The target is the ethyl tert-butyl ether degradation protein EthD from Paraglaciecola.

Target sequence: MENVKLVVLYPQPLDKAQFERDYVLHLDMFQQALSIPKTDELPYTVTKFVAVGDEIPKYYQMFSMFFSSMNALQKTLTSKEMQTVASDAVRISSGGAPSILIGIDG

Starting minibinder: SLEGMKKMLPFLLFMYPGIPEGGVKEIEEEYQRFVKENGLDLNSDRDLVIAEQFLINLVQKKHEEAVAAQ

The two are predicted to dock like this:
Amino acid sequence: MENVKLVVLYPQPLDKAQFERDYVLHLDMFQQALSIPKTDELPYTVTKFVAVGDEIPKYYQMFSMFFSSMNALQKTLTSKEMQTVASDAVRISSGGAPSILIGIDG
Amino acid sequence: SLEGMKKMLPFLLFMYPGIPEGGVKEIEEEYQRFVKENGLDLNSDRDLVIAEQFLINLVQKKHEEAVAAQ
Repeated sequence: MENVKLVVLYPQPLDKAQFERDYVLHLDMFQQALSIPKTDELPYTVTKFVAVGDEIPKYYQMFSMFFSSMNALQKTLTSKEMQTVASDAVRISSGGAPSILIGIDG
Repeated sequence: SLEGMKKMLPFLLFMYPGIPEGGVKEIEEEYQRFVKENGLDLNSDRDLVIAEQFLINLVQKKHEEAVAAQ
């Protein structure tokens, strides 16, 4: 059984300050949907991409979370509670729809 | 089994809206063809990940085409 990784990439938002405010609430929504306890060891990571000089990266932020299997990932994404989280992700992503990637550690 | 695709597709269509009804039918048919032609075993974790990534890519592609046609 292989661990799989869900990756969500957010394009550059139209308003970074607004996106940051929205994303705090978005993560709370996500944590409640999955019953994730608020501890120092979160099951996900959030990464901001840095600009190099005048070059602005295509993506502003990456969300990453591993699951024990593809079936576990599918069960989570298709749950009723995750429908609200998905709707919120679309709403807050002012630069366009987030991109979804699934990976296997190599 | 197509059960995984039938569960994932509604959420992908919500995330990537604007695909016409004919395009959704094409996605289902192309997914099934891809699985068959590549001999993917959807009970295998690795093959299931490959199949689901194909589905995600296909929905994103159809979405981009739909947006460009507006």

All structures and effects below are computed, and none is an experimental measurement.

The first step is L48F, in the binder's helix 3, where leucine rests against target M70. The mutant's predicted binding is preserved. Phenylalanine keeps M70 and reaches target N71, and the backbone of binder G4 gains a hydrogen bond to target Q74. There seems to be room for a ring but no reward for it, so the starting design remains the current lead.

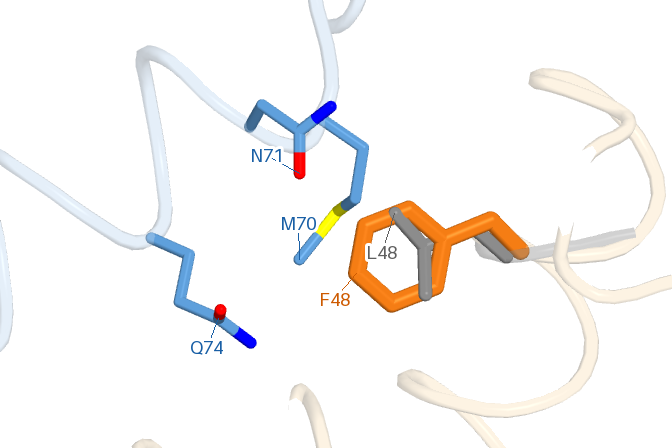
L48F beside target M70, N71 and Q74, with the old side chain gray, the new one orange and target residues blue. Here and below, any dashes link polar atoms that lie close in one sampled model; the text goes by what most predictions agree on, which may be fewer bonds.

Step 2 is F11V, in helix 1, where the ring lies against target L77. What this variant does to modelled binding is reduce it. Valine touches target T78 instead, and binder F14 and M15 lose target A86 and P98 respectively. A short, branched side chain probably cannot fill the same hydrophobic space.

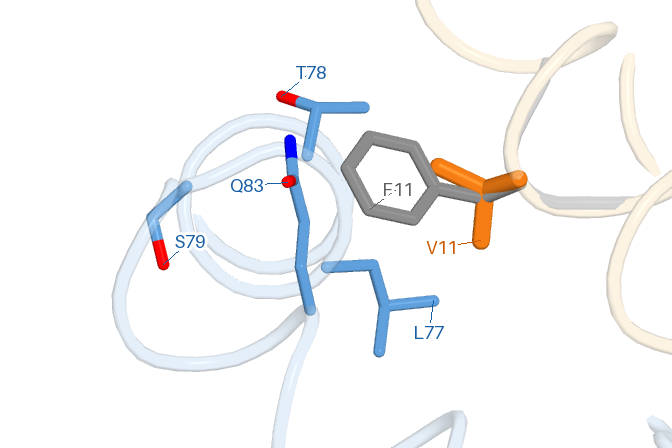
F11V with target L77, T78, S79 and Q83.

Step 3 is F14K+I56L. Binder F14 contacts target A86 and S87, while I56 covers the target's strand residues I100 and I102. The pair is expected to leave affinity intact and is not carried forward. Lysine turns to target Q83, and leucine retains both isoleucines. Unless the two effects cancel, position 14 does not need phenylalanine.

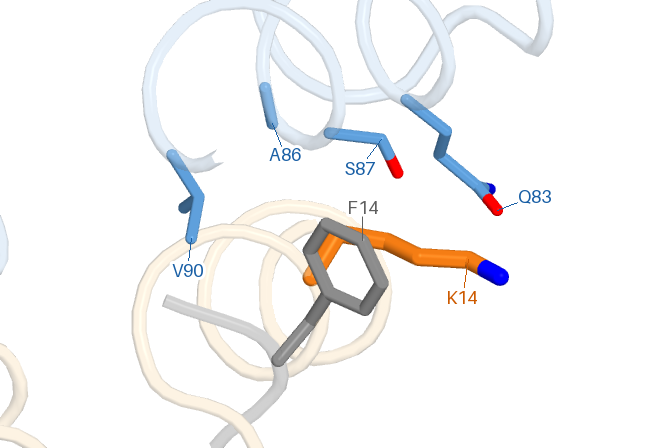
F14K with target Q83, A86, S87 and V90.

Step 4 is Y16F+R46K. Binder Y16, in a loop, touches target A97 and hydrogen-bonds to the backbone of P98 and I100, while R46 only grazes target E2 and I104. The predicted hold on the target is looser. F16 lies against A97 and I100 without the hydrogen bonds, and K46 finds no steady partner. The missing hydroxyl is the likelier cause, though the pair cannot establish that.

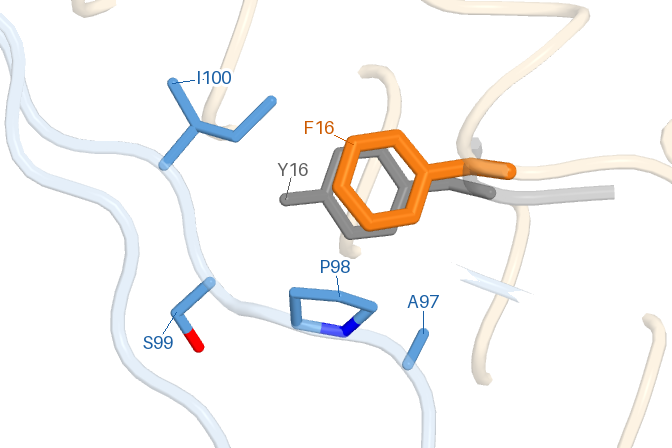
Y16F with target A97, P98, S99 and I100.

Step 5, R46H, replaces that same peripheral arginine alone. Computationally, this binder performs comparably to the current lead, which stays. Histidine brushes target E2 and I104 just as lightly. Arginine looks dispensable, adding to the suspicion that Y16F caused the previous loss.

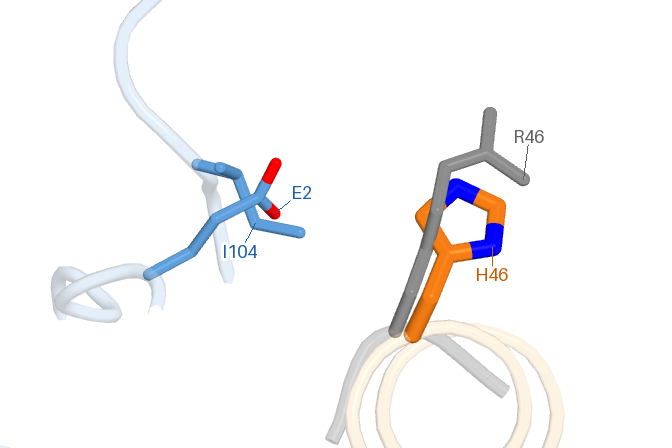
R46H with target E2 and I104.

Step 6 is L12A, at a helix 1 leucine that only skims target I100. Predicted binding is enhanced, and this becomes the current lead. Alanine has no steady target contact, but its neighbors shift. Binder M8 gains target L73, M15 trades V90 for A89, and F14 leaves A86 and S87 for Q83. Removing bulk may let the helix settle more comfortably against the target.

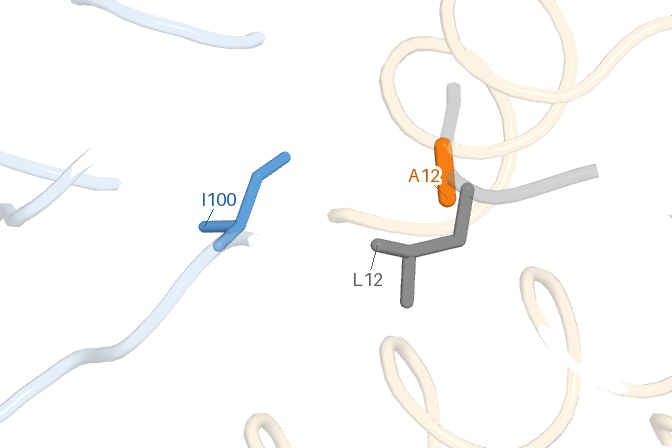
L12A with target I100.

Step 7 is F11L. In the current lead, this ring sits among target L77, M82, A86 and I100. The variant sharply reduces modelled binding. Leucine keeps only L77, while binder M8 loses target L73 and L77, and M15 loses A89. Together with F11V, this suggests that hydrophobicity alone is insufficient and the pocket needs the ring's size and shape.

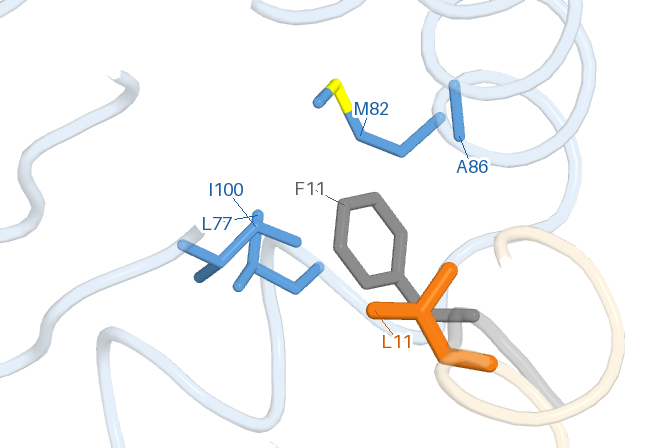
F11L with target L77, M82, A86 and I100.

Step 8 is F14H, where the phenylalanine now leans on target Q83. The mutation is expected to raise affinity and joins L12A in the current lead. Histidine keeps Q83, and binder P10 now touches it too, although F11 loses target I100. A smaller, polar ring plausibly suits a glutamine neighbor better, though no new hydrogen bond appears.

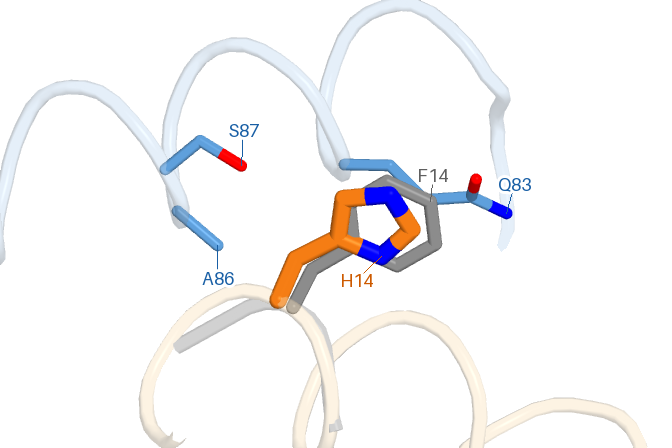
F14H with target Q83, A86 and S87.

Step 9 is H14Y+Q53V. Binder H14 contacts target Q83, and Q53 lies against L101 while hydrogen-bonding to the backbone of I100 and I102. The predicted hold is far looser, and no reliable bound arrangement emerges. Valine cannot offer the target's strand the hydrogen bonds that an amide does, but the bulkier tyrosine could also be responsible.

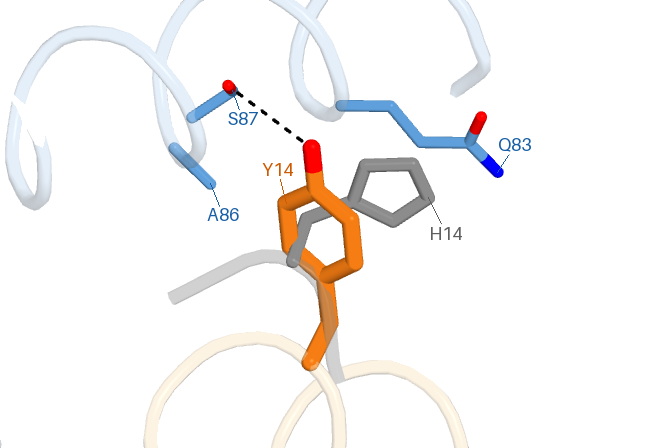
H14Y with target Q83, A86 and S87.

Step 10 is P17L+L48H. Binder P17 rests on target V90, and L48 on M70. Computationally, the pair binds much less favorably than the current lead. The complex is too uncertain to read contacts from. Losing proline may loosen the loop carrying Y16, and histidine may be too polar beside methionine, but the effects cannot be separated.

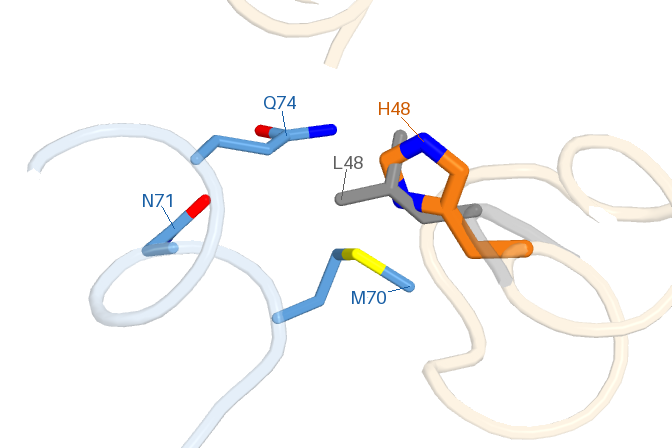
L48H with target M70, N71 and Q74.

Step 11 is Q53M+I56S, at the binder residues that bond to the target's strand and cover its I100 and I102. Predicted binding is greatly diminished, with no dependable placement of the binder. Methionine lacks the amide and serine offers little hydrophobic surface, so both ways of gripping this strand are probably compromised.

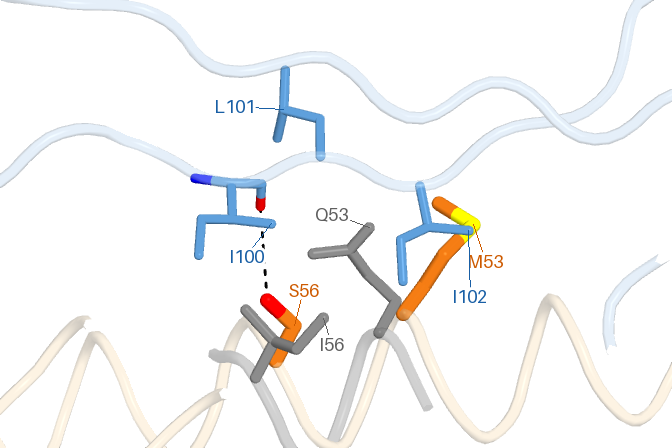
Q53M+I56S with target I100, L101 and I102.

Step 12 is Y16F+E52Q. Binder Y16 contacts target A97 and I100 and bonds to the P98 backbone, while E52 lies against M70. This variant reduces modelled binding severely. Both replacements keep their packing partners, but the bond to P98 disappears, as does one from binder D45 to the target E2 backbone. Both Y16F variants have now lost ground, which implicates the hydroxyl without clearing E52Q.

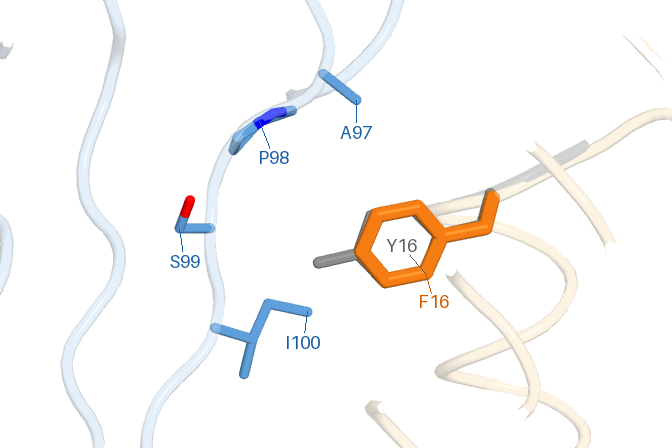
Y16F with target A97, P98, S99 and I100.

Step 13 is K7E, at a helix 1 lysine touching target T78. It is expected to leave affinity about where it is, so K7 stays. Glutamate only brushes target Q74 and T78, while binder R46 gains a salt bridge to target E2. Charge at position 7 seems to matter little, though the distant gain might mask a small loss.

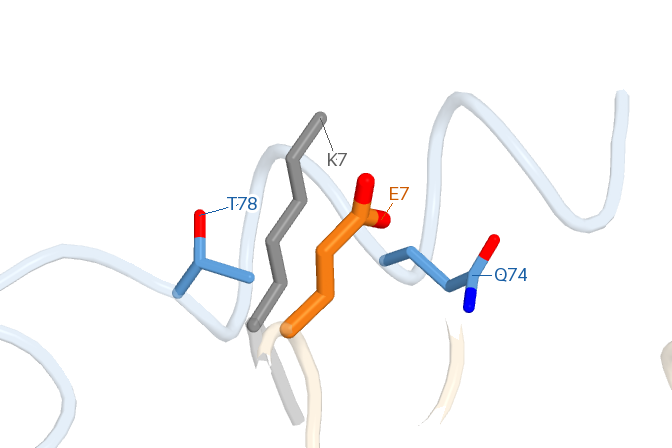
K7E with target Q74 and T78.

Step 14 is P10K+V49A. Binder P10 touches target Q83, and V49 contacts M70, I102 and I104. The predicted hold is tighter, and both mutations enter the current lead. Lysine keeps Q83, and alanine keeps M70 and I104. Binder M8 gains target T78, F11 regains I100 and D45 reaches S69, although I56 loses I102 and D45 loses its bond to E2. Removing proline may steady helix 1, and alanine may let helix 3 sit closer, but neither can claim the credit alone.

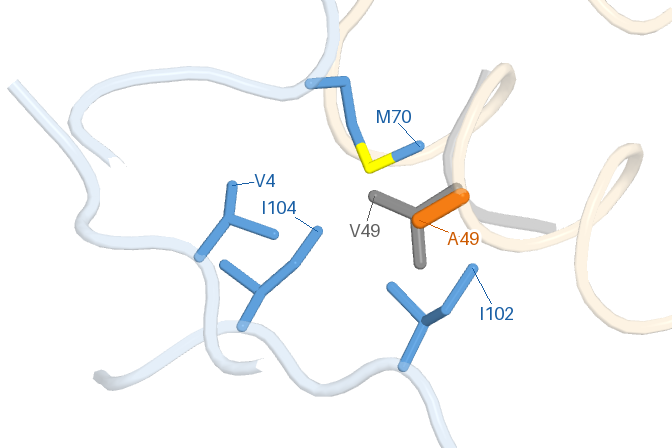
V49A with target V4, M70, I102 and I104.

Step 15 is D45W. This helix 3 aspartate touches target S69 and M70 and hydrogen-bonds to the M70 backbone. Computationally, the mutant binds comparably to the current lead and is set aside. Tryptophan moves to target E2, V4 and I104, while binder A49 loses I104. The new packing apparently just offsets what is given up.

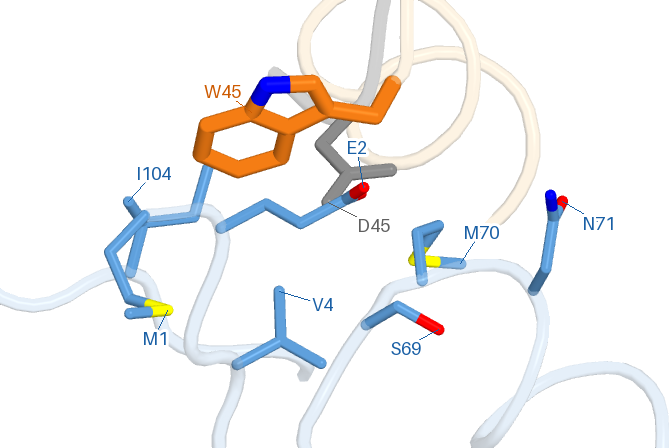
D45W with target E2, V4, S69, M70 and I104.

Step 16 is E52S, where the glutamate lies along target M70 and hydrogen-bonds to Q74. Predicted binding is diminished. Serine hardly reaches M70, Q74 or I102. Binder F11 also loses target M82, and Q60 loses its hydrogen bond to target S99. The position likely needs enough length to both pack and bond.

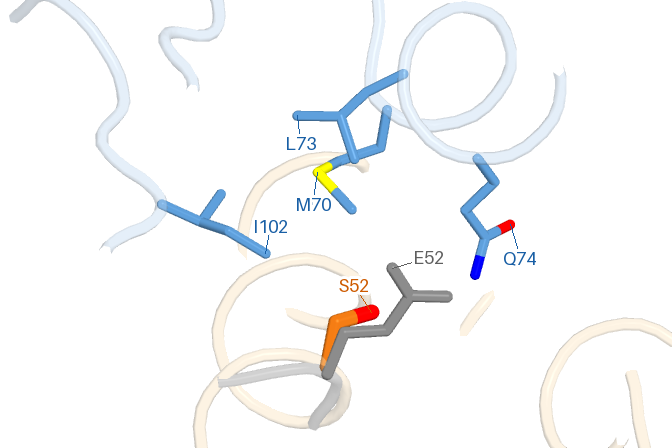
E52S with target M70, L73, Q74 and I102.

Step 17, H14F+A49V, restores two starting residues. Binder H14 touches target Q83, and A49 touches M70 and I104. The variant reduces modelled binding by a large margin. F14 keeps Q83, and both V49 and I56 regain target I102, but K10 loses Q83, F11 loses M82 and Y16 loses I100. Bulk at either site may shift the binder off more valuable contacts, which agrees with steps 8 and 14.

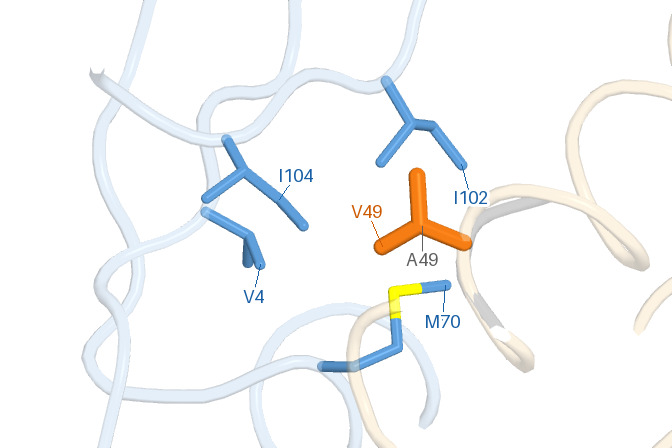
A49V with target V4, M70, I102 and I104.

Step 18 is P17F, changing only the loop proline that rests on target V90. It is expected to lower affinity drastically, and no trustworthy complex results. As with the earlier pair containing P17L, a larger hydrophobic residue does not stand in for proline, whose rigidity or compactness probably helps position Y16.

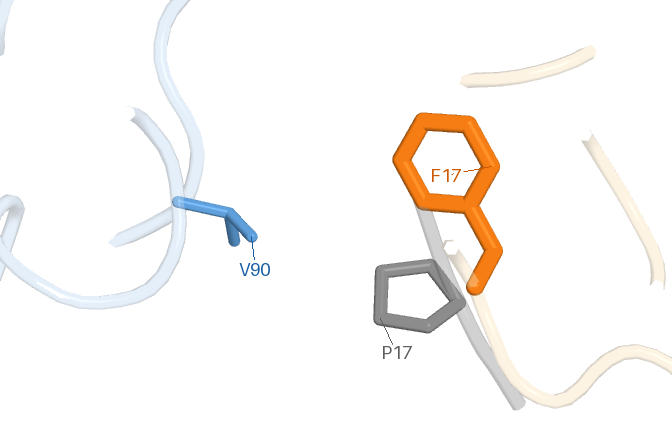
P17F laid onto the earlier design's pose, with target V90.

Step 19 is Y16H, at the tyrosine that contacts target A97 and I100 and bonds to the P98 backbone. The predicted hold is much looser. Histidine only grazes A97, binder F11 loses target M82 and I100, and M15 loses A89. Although histidine can form hydrogen bonds, it is probably too short to make this one.

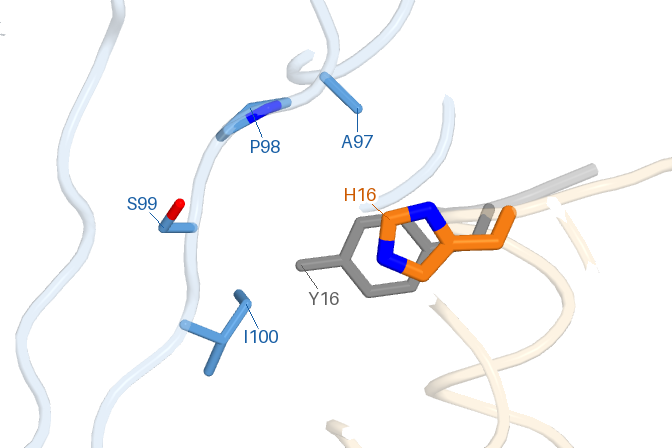
Y16H with target A97, P98, S99 and I100.

The best design overall comes from step 14 and carries P10K+L12A+F14H+V49A. It is predicted to bind far better than the start, with a confidently modelled interface.

Final minibinder: SLEGMKKMLKFALHMYPGIPEGGVKEIEEEYQRFVKENGLDLNSDRDLAIAEQFLINLVQKKHEEAVAAQ

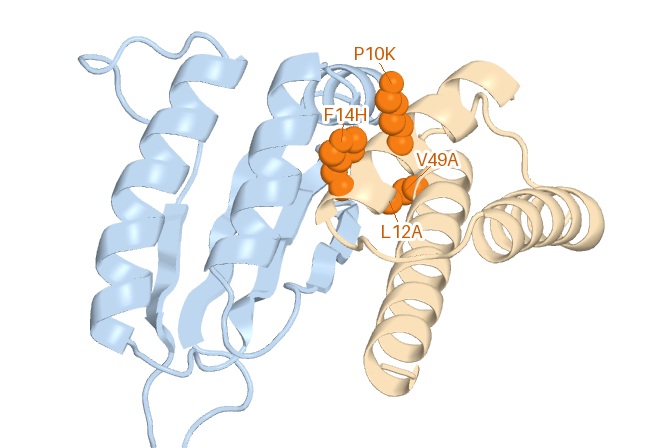
The final complex, with the target pale blue, the binder pale orange and the side chains that differ from the start as orange spheres.

For this target, the predictions favor a large aromatic at binder position 11, filling the pocket formed by target L77, M82, A86 and I100, with M8 and M15 packing alongside. They favor tyrosine at 16 to reach the target P98 backbone, followed by proline at 17. On helix 3, they favor a long polar residue such as E52 against target M70 and Q74. Q53 bonding to the target's strand and a hydrophobic residue at 56 over I100 also look worth keeping, although that evidence comes from paired mutations.

Around those anchors, the models prefer alanine at 12 and histidine at 14 beside target Q83, plus K10 and A49 as a pair. Binder positions 7, 45, 46 and 48 each tolerate a substitution with no predicted gain. Avoid shrinking F11 or E52, replacing Y16 or P17, or restoring bulk at 14 and 49 together.